Editing a nanobody against a (2Fe-2S) ferredoxin domain-containing protein

The target, a (2Fe-2S) ferredoxin domain-containing protein from Nitrobacteraceae: MPAPHPPRADRPYMTIMPPQSSPTIARPKRPPPVLICGKCLSRIDDGKKLKQALKAELKQRAVADGGKRAKLVTTGCLGICPKRAVVTASAATLGRGEYVLMEDRKDVADAMAALMPEEEA

The starting binder, a 125-residue nanobody (VHH): DVQLVESGGGSVQAGGSLRLSCAASGKDFKDLIFGWFRQAPGKEREGVAAGSSGSPRPYYADSVKGRFTVSLDNAENTVYLQMNSLKPEDTALYYCAAVPAYDDDDDDDYSKYYWGQGTQVTVSS

Predicted complex (target, then binder):
Amino acid sequence: MPAPHPPRADRPYMTIMPPQSSPTIARPKRPPPVLICGKCLSRIDDGKKLKQALKAELKQRAVADGGKRAKLVTTGCLGICPKRAVVTASAATLGRGEYVLMEDRKDVADAMAALMPEEEA
Amino acid sequence: DVQLVESGGGSVQAGGSLRLSCAASGKDFKDLIFGWFRQAPGKEREGVAAGSSGSPRPYYADSVKGRFTVSLDNAENTVYLQMNSLKPEDTALYYCAAVPAYDDDDDDDYSKYYWGQGTQVTVSS
Repeated sequence: MPAPHPPRADRPYMTIMPPQSSPTIARPKRPPPVLICGKCLSRIDDGKKLKQALKAELKQRAVADGGKRAKLVTTGCLGICPKRAVVTASAATLGRGEYVLMEDRKDVADAMAALMPEEEA
Repeated sequence: DVQLVESGGGSVQAGGSLRLSCAASGKDFKDLIFGWFRQAPGKEREGVAAGSSGSPRPYYADSVKGRFTVSLDNAENTVYLQMNSLKPEDTALYYCAAVPAYDDDDDDDYSKYYWGQGTQVTVSS
């Protein structure tokens, strides 16, 4: 692998202007939010109960860690319109270009495993 | 109000097992999430495990995965923590805690938890 070139002798190191400022960055202790499609929820007869079950599952995970629950944020359309399922996403799934679909409350535990995977060793 | 009473603590040699129990009363057991916490002397309280009758999948802290198991008995309103392959590092005062599963409150303040008085687990090498 070739090494990077040193700066040329005809360029002072000061000719590259470093940024004078950068955006303010927040690093909250609360995990990143989990997203749930509101339109999908409104099409499902038990959508309110499904959302409630996912919210409770997020709480159960937080209790085990002694930490704060990831917020469950209702979004507009995420670009996937399943007929009989609700689209969800998390930082982990979006980092992989993936979405998790749930048809009913029985899917919540498996969906949680995908949305907030346990840390790998 | 929820009342939680832990039992089953004691002294055991490393590699041994204990089962903790947490008897709950005062609210519908099925509407609560239960957590096990522990605090060793001079350390902060830490989460160990959580379970509820509404979820088929309990959660565990990394330090206890594969060794500890949460289970629930709805008929006896009791939560258990089966602790296997115990290590001296597991020595702590163990607490049962409970919180409502289905409220609309987005605030995760520990002041909303119900706490037991704790049961001591001592693991000698």

The site centered on a target helix spanning Gln52 to Asp65 and the following loop, Gly66 to Arg69. Nearby lay Arg30, a helical patch around Ala109, and Glu118 and Glu119. Numbering is sequential along each chain and follows no antibody scheme. All structures and binding outcomes here were computed, and none was measured. Each design was built from the best one so far, called the incumbent.

Carrying Arg57Lys/Asp105Asn, the binder formed a stronger predicted interaction with the target than the starting design did. In CDR2, Lys57 kept the backbone hydrogen bond to target Gln60 but gave up arginine's contacts with target Ala109 and Asp110. In CDR3, Asn105 lost a backbone bond to target Arg69. New hydrogen bonds from binder Val48 and Tyr110 to the backbone of target Ala64 and Ala62 may have outweighed these losses, though neither edit could be credited separately. This design became the incumbent.

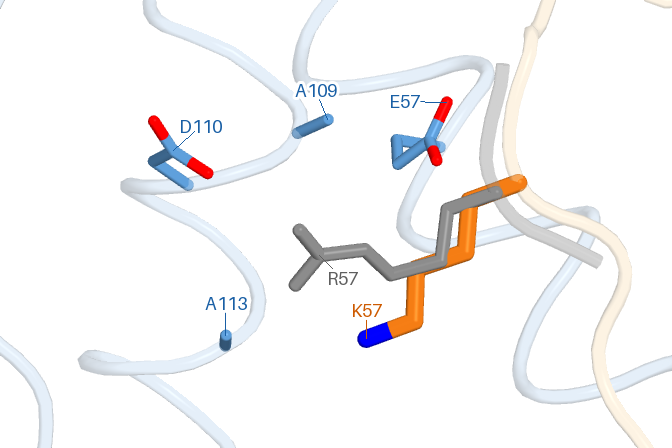
Arg57Lys is shown near target Glu57, Ala109, Asp110 and Ala113, with the old side chain gray, the new one orange and target residues blue. Only one of the repeated predictions is pictured each time, with dashes for its possible hydrogen bonds; the description keeps to bonds found in a majority of the models.

The Asp107Tyr/Lys112Asp variant was predicted to be a weaker binder than the incumbent. In CDR3, Asp107 had only grazed target Arg69, whereas tyrosine lay against target Lys59. Binder position 112 had no steady contact before or after. Hydrogen bonds to the target backbone at Ala62, Ala64 and Arg69 disappeared, a plausible cost, and both edits were dropped.

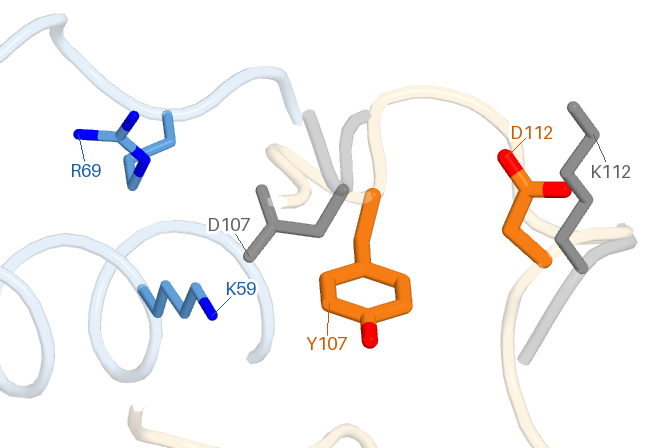
Asp107Tyr/Lys112Asp is shown with target Lys59 and Arg69.

Given Lys57Val/Asp107Tyr, the variant was expected to fall far short of the incumbent. Val57 retained the backbone bond to target Gln60, while Tyr107 again met target Lys59 and the same bonds to the target backbone were lost. The larger drop cast suspicion on valine without isolating it. Neither edit was kept.

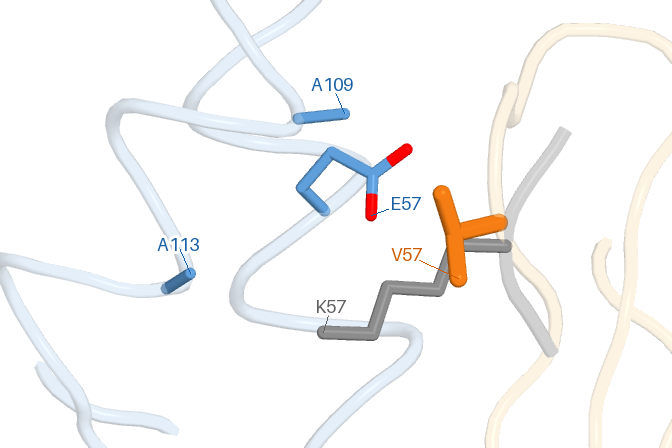
Lys57Val is shown with target Glu57, Ala109 and Ala113.

With Lys57Arg/Tyr110Glu, the nanobody bound less strongly than the incumbent in the model. Arg57 gained a salt bridge to target Glu118. Binder Tyr110, in CDR3, had covered target Val63, Gly66 and Gly67 and hydrogen-bonded to the backbone there, but glutamate hardly reached Gly66. A carboxylate probably suited this helix end less well than an aromatic ring, and the pair was discarded.

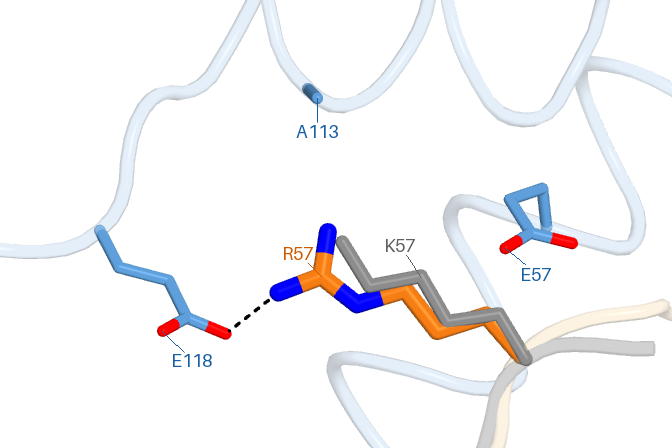
Lys57Arg is shown with target Glu57, Ala113 and Glu118.

Carrying Asp107Tyr alone, the binder formed a weaker predicted interaction than the incumbent. The ring again settled against target Lys59, and the bonds to the backbone of target Ala62, Ala64 and Arg69 again vanished. Tyrosine was therefore enough to cause those losses, perhaps by shifting how the binder sat. Asp107 stayed.

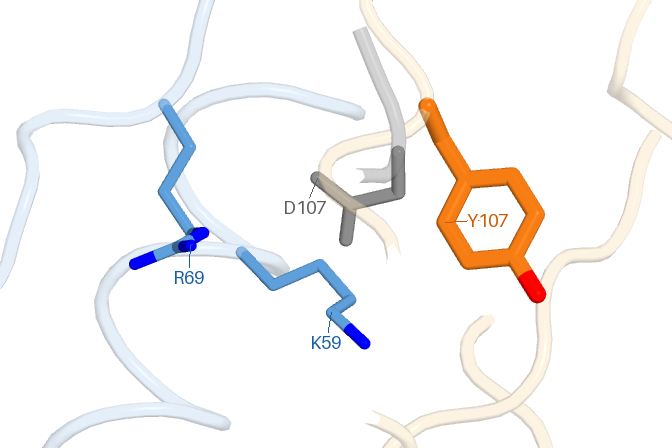
Asp107Tyr is shown with target Lys59 and Arg69.

The Ser53Gln variant was predicted to be neither appreciably stronger nor weaker than the incumbent. Neither side chain at this CDR2 position touched the target steadily, which likely explained the tolerance. Binder Tyr102 picked up a contact with target Gln52 to no evident benefit, and serine was retained.

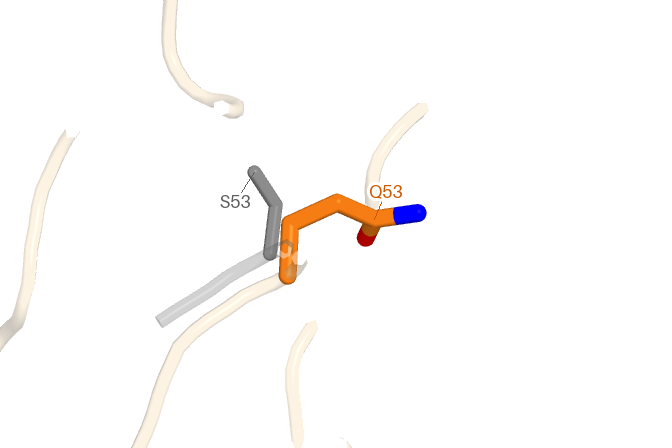
Ser53Gln is shown with no target residue close enough to draw.

Given Lys57Val alone, the variant was expected to bind far more weakly than the incumbent. The backbone bond to target Gln60 survived, but binder Val48 and Tyr110 lost their bonds to target Ala64 and Ala62. The position's own contacts did not explain so large a drop. A long, positive side chain may suit the nearby target glutamates, or branched valine may distort CDR2. Lys57 stayed.

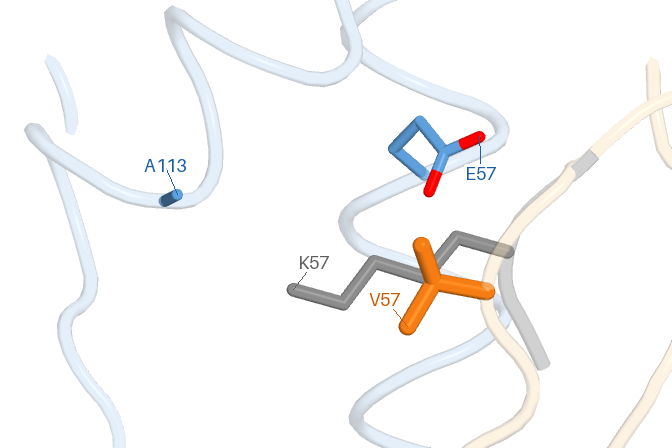
Lys57Val is shown with target Glu57 and Ala113.

With Ser52Phe, modelled binding was stronger than the incumbent's. This CDR2 serine had hydrogen-bonded to target Gln60, whereas phenylalanine lay across both Ala56 and Gln60, one helical turn apart. Binder Ala50 also gained a backbone bond to Gln60. Covering that helix face apparently repaid the lost serine bond, and this design became the incumbent.

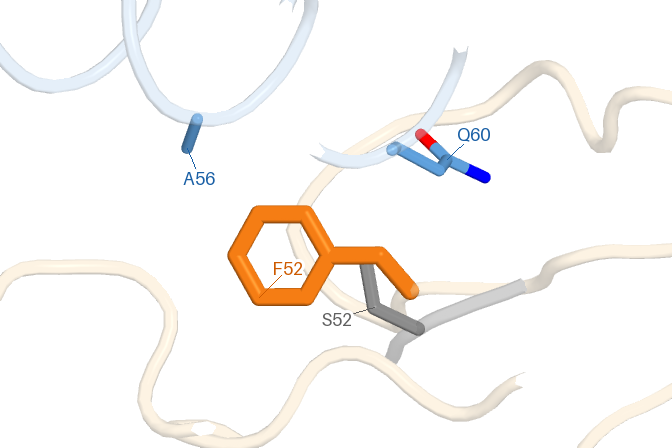
Ser52Phe is shown with target Ala56 and Gln60.

Carrying Phe52Leu/Asp108Gln, the binder formed a far weaker predicted interaction than the incumbent. Leucine reached target Gln60 but not Ala56. In CDR3, neutral Gln108 lost aspartate's salt bridge to target Arg30 and its bond to the Arg69 backbone, and binder Tyr110 lost much of its hold nearby. Either edit could have contributed, and both were dropped.

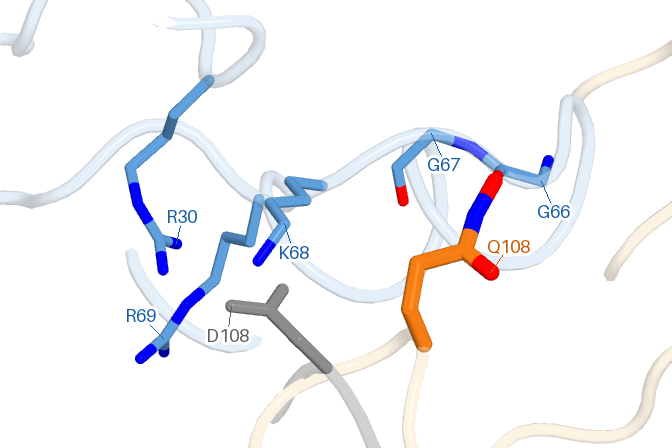
Asp108Gln is shown with target Arg30 and the loop from Gly66 to Arg69.

The Asp107Tyr/Tyr110Leu variant came out about level with the incumbent in predicted binding. Binder Asp107 by now had a salt bridge to target Arg69, which tyrosine exchanged for contact with Lys59. Leu110 kept only target Gly66. Binder Asp106 took over the Arg69 bridge and Asn105 bonded to target Lys59, possibly compensating. The incumbent stood.

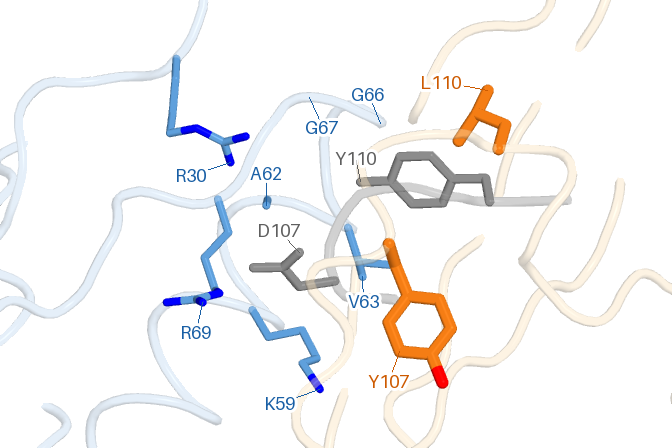
Asp107Tyr/Tyr110Leu is shown with target residues including Lys59, Val63, Gly66 and Arg69.

Given Tyr102Phe, the variant was expected to roughly equal the incumbent. Either ring at this CDR3 position rested against target Gln52 and Ala56, suggesting that the hydroxyl added little. The edit was not carried forward.

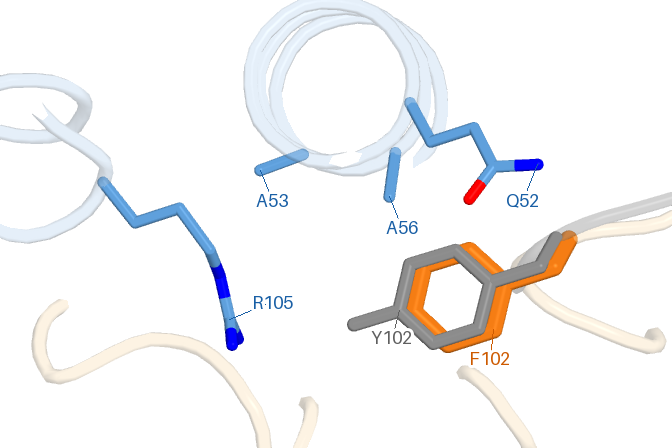
Tyr102Phe is shown with target Gln52, Ala53, Ala56 and Arg105.

With Pro56Thr/Lys57Arg, the nanobody bound about as strongly as the incumbent in the model. Threonine largely lost proline's contact with target Ala109, while arginine added a salt bridge to target Glu118. These CDR2 changes may have cancelled out or each mattered little, and neither was kept.

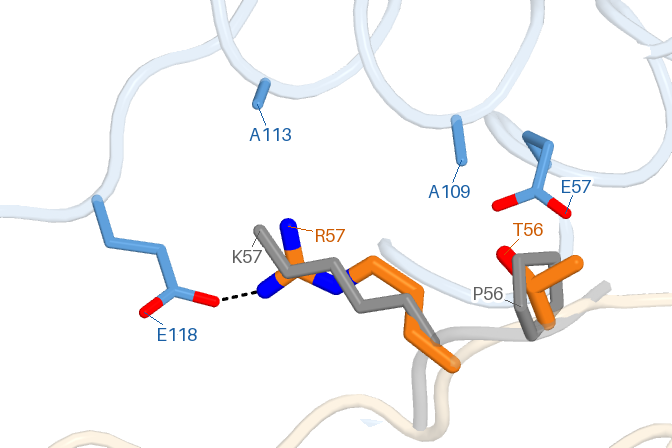
Pro56Thr/Lys57Arg is shown with target Glu57, Ala109, Ala113 and Glu118.

Carrying Pro58Ser/Asp106Gly, the binder formed a stronger predicted interaction than the incumbent. Position 58 in CDR2 only brushed target Gln60 either way, and position 106 in CDR3 had no steady contact in either design. Elsewhere, target Lys59 gained contact with binder Val99 and a salt bridge with Asp107, while Tyr110 left target Val63. Greater backbone freedom may have let the loops settle better, although neither edit was tested alone. This design became the incumbent.

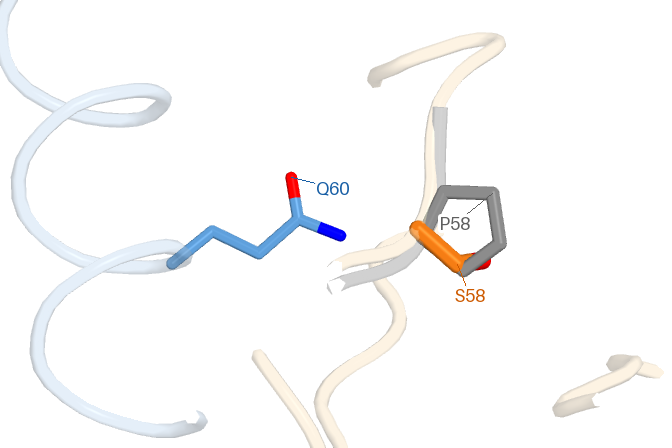
Pro58Ser is shown with target Gln60.

The Ser55Asp variant was predicted to be a far weaker binder than the incumbent. This CDR2 serine had hydrogen-bonded to target Glu57, and aspartate put a negative charge beside that same carboxylate. Repulsion probably outweighed its new bond to target Gln60, and contacts with target Ala109 and Met112 were lost too. Ser55 stayed.

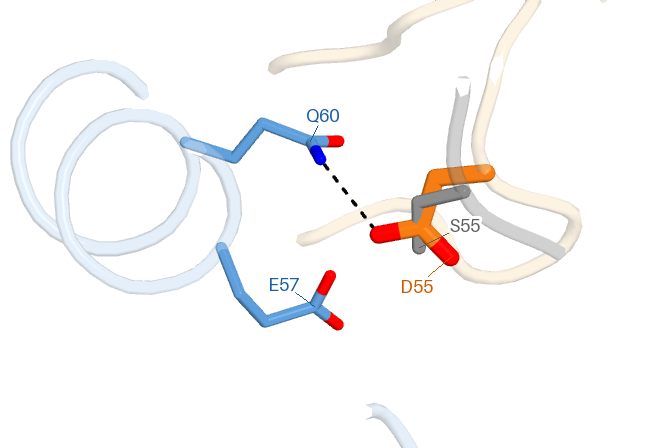
Ser55Asp is shown with target Glu57 and Gln60.

Given Phe52Ile, the variant was expected to fall short of the incumbent. Both side chains touched target Gln60, but with isoleucine, binder Ser55 lost its bond to target Glu57. A flat ring seemed to fit here better than a branched hydrophobic group, and Phe52 was retained.

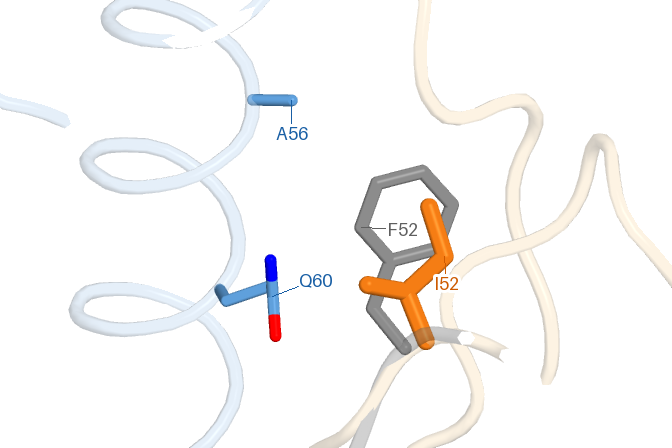
Phe52Ile is shown with target Ala56 and Gln60.

With Phe34Arg, computed binding was weaker than the incumbent's. This CDR1 phenylalanine had scarcely met target Val63, and arginine made no steady contact, so the interface offered little explanation. The ring may instead support the nanobody's own structure. The edit was dropped.

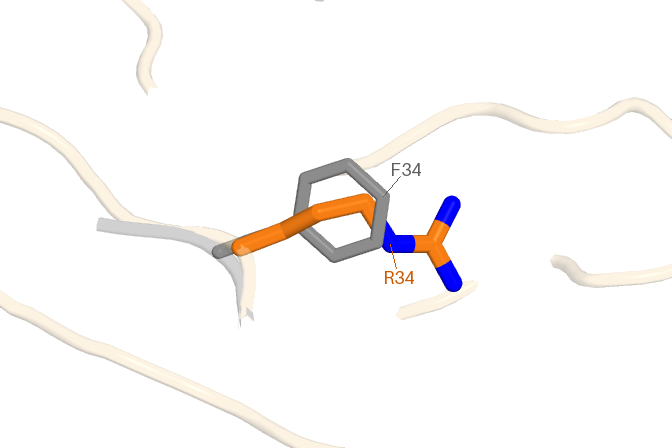
Phe34Arg is shown with no target residue near enough to draw.

Carrying Ala50Asn/Asp108Asn, the binder formed a far weaker predicted interaction than the incumbent. In CDR2, Asn50 hydrogen-bonded to target Gln60 and still touched Val63 and Ala64. Asn108 lost the salt bridge to target Arg30 and made only glancing contacts. Losing that charge was a plausible cause, but crowding at position 50 could not be excluded. Neither edit was kept.

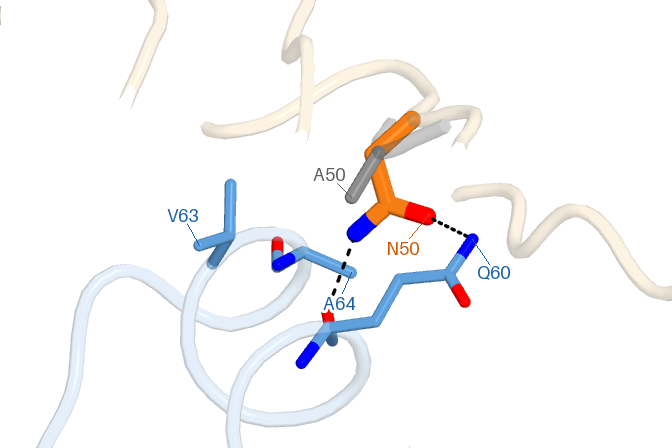
Ala50Asn is shown with target Gln60, Val63 and Ala64.

The best design overall carried Ser52Phe/Arg57Lys/Pro58Ser/Asp105Asn/Asp106Gly. It was predicted to bind far better than the starting nanobody, with a confidently modelled interface.

Its sequence: DVQLVESGGGSVQAGGSLRLSCAASGKDFKDLIFGWFRQAPGKEREGVAAGFSGSPKSYYADSVKGRFTVSLDNAENTVYLQMNSLKPEDTALYYCAAVPAYDDNGDDDYSKYYWGQGTQVTVSS

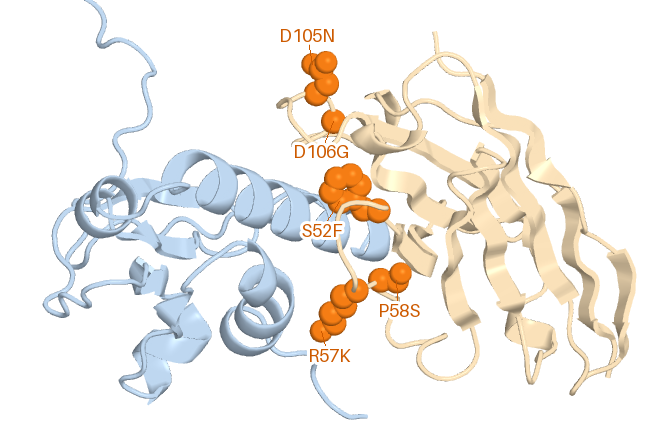
The whole final complex is shown with the target pale blue, the binder pale orange and side chains that differ from the start as orange spheres.

For this target, the predictions favored covering the helix face from Ala56 to Ala64 with binder Ile33, Ala50, Phe52, Tyr59 and an aromatic ring at 102. Phenylalanine at 52 had the most direct support, outperforming both serine and isoleucine in single edits. Beside target Glu57, they favored a neutral hydrogen-bonding residue at binder position 55, with a long, basic one nearby at binder position 57.

The target's basic patch was best matched by an acidic CDR3, with binder Asp103 meeting Lys59, Asp104 meeting Lys55, Asp107 meeting Lys59 and Arg69, and Asp108 meeting Arg30. Binder Tyr110 covered target Gly66, and Ser58 with Gly106 seemed to help indirectly. On the binder, the predictions argued against aspartate at 55, valine at 57, arginine at 34 and tyrosine as a lone edit at 107. Neutralizing Asp108 or putting glutamate at 110 also looked worth avoiding, though that evidence came only from paired edits.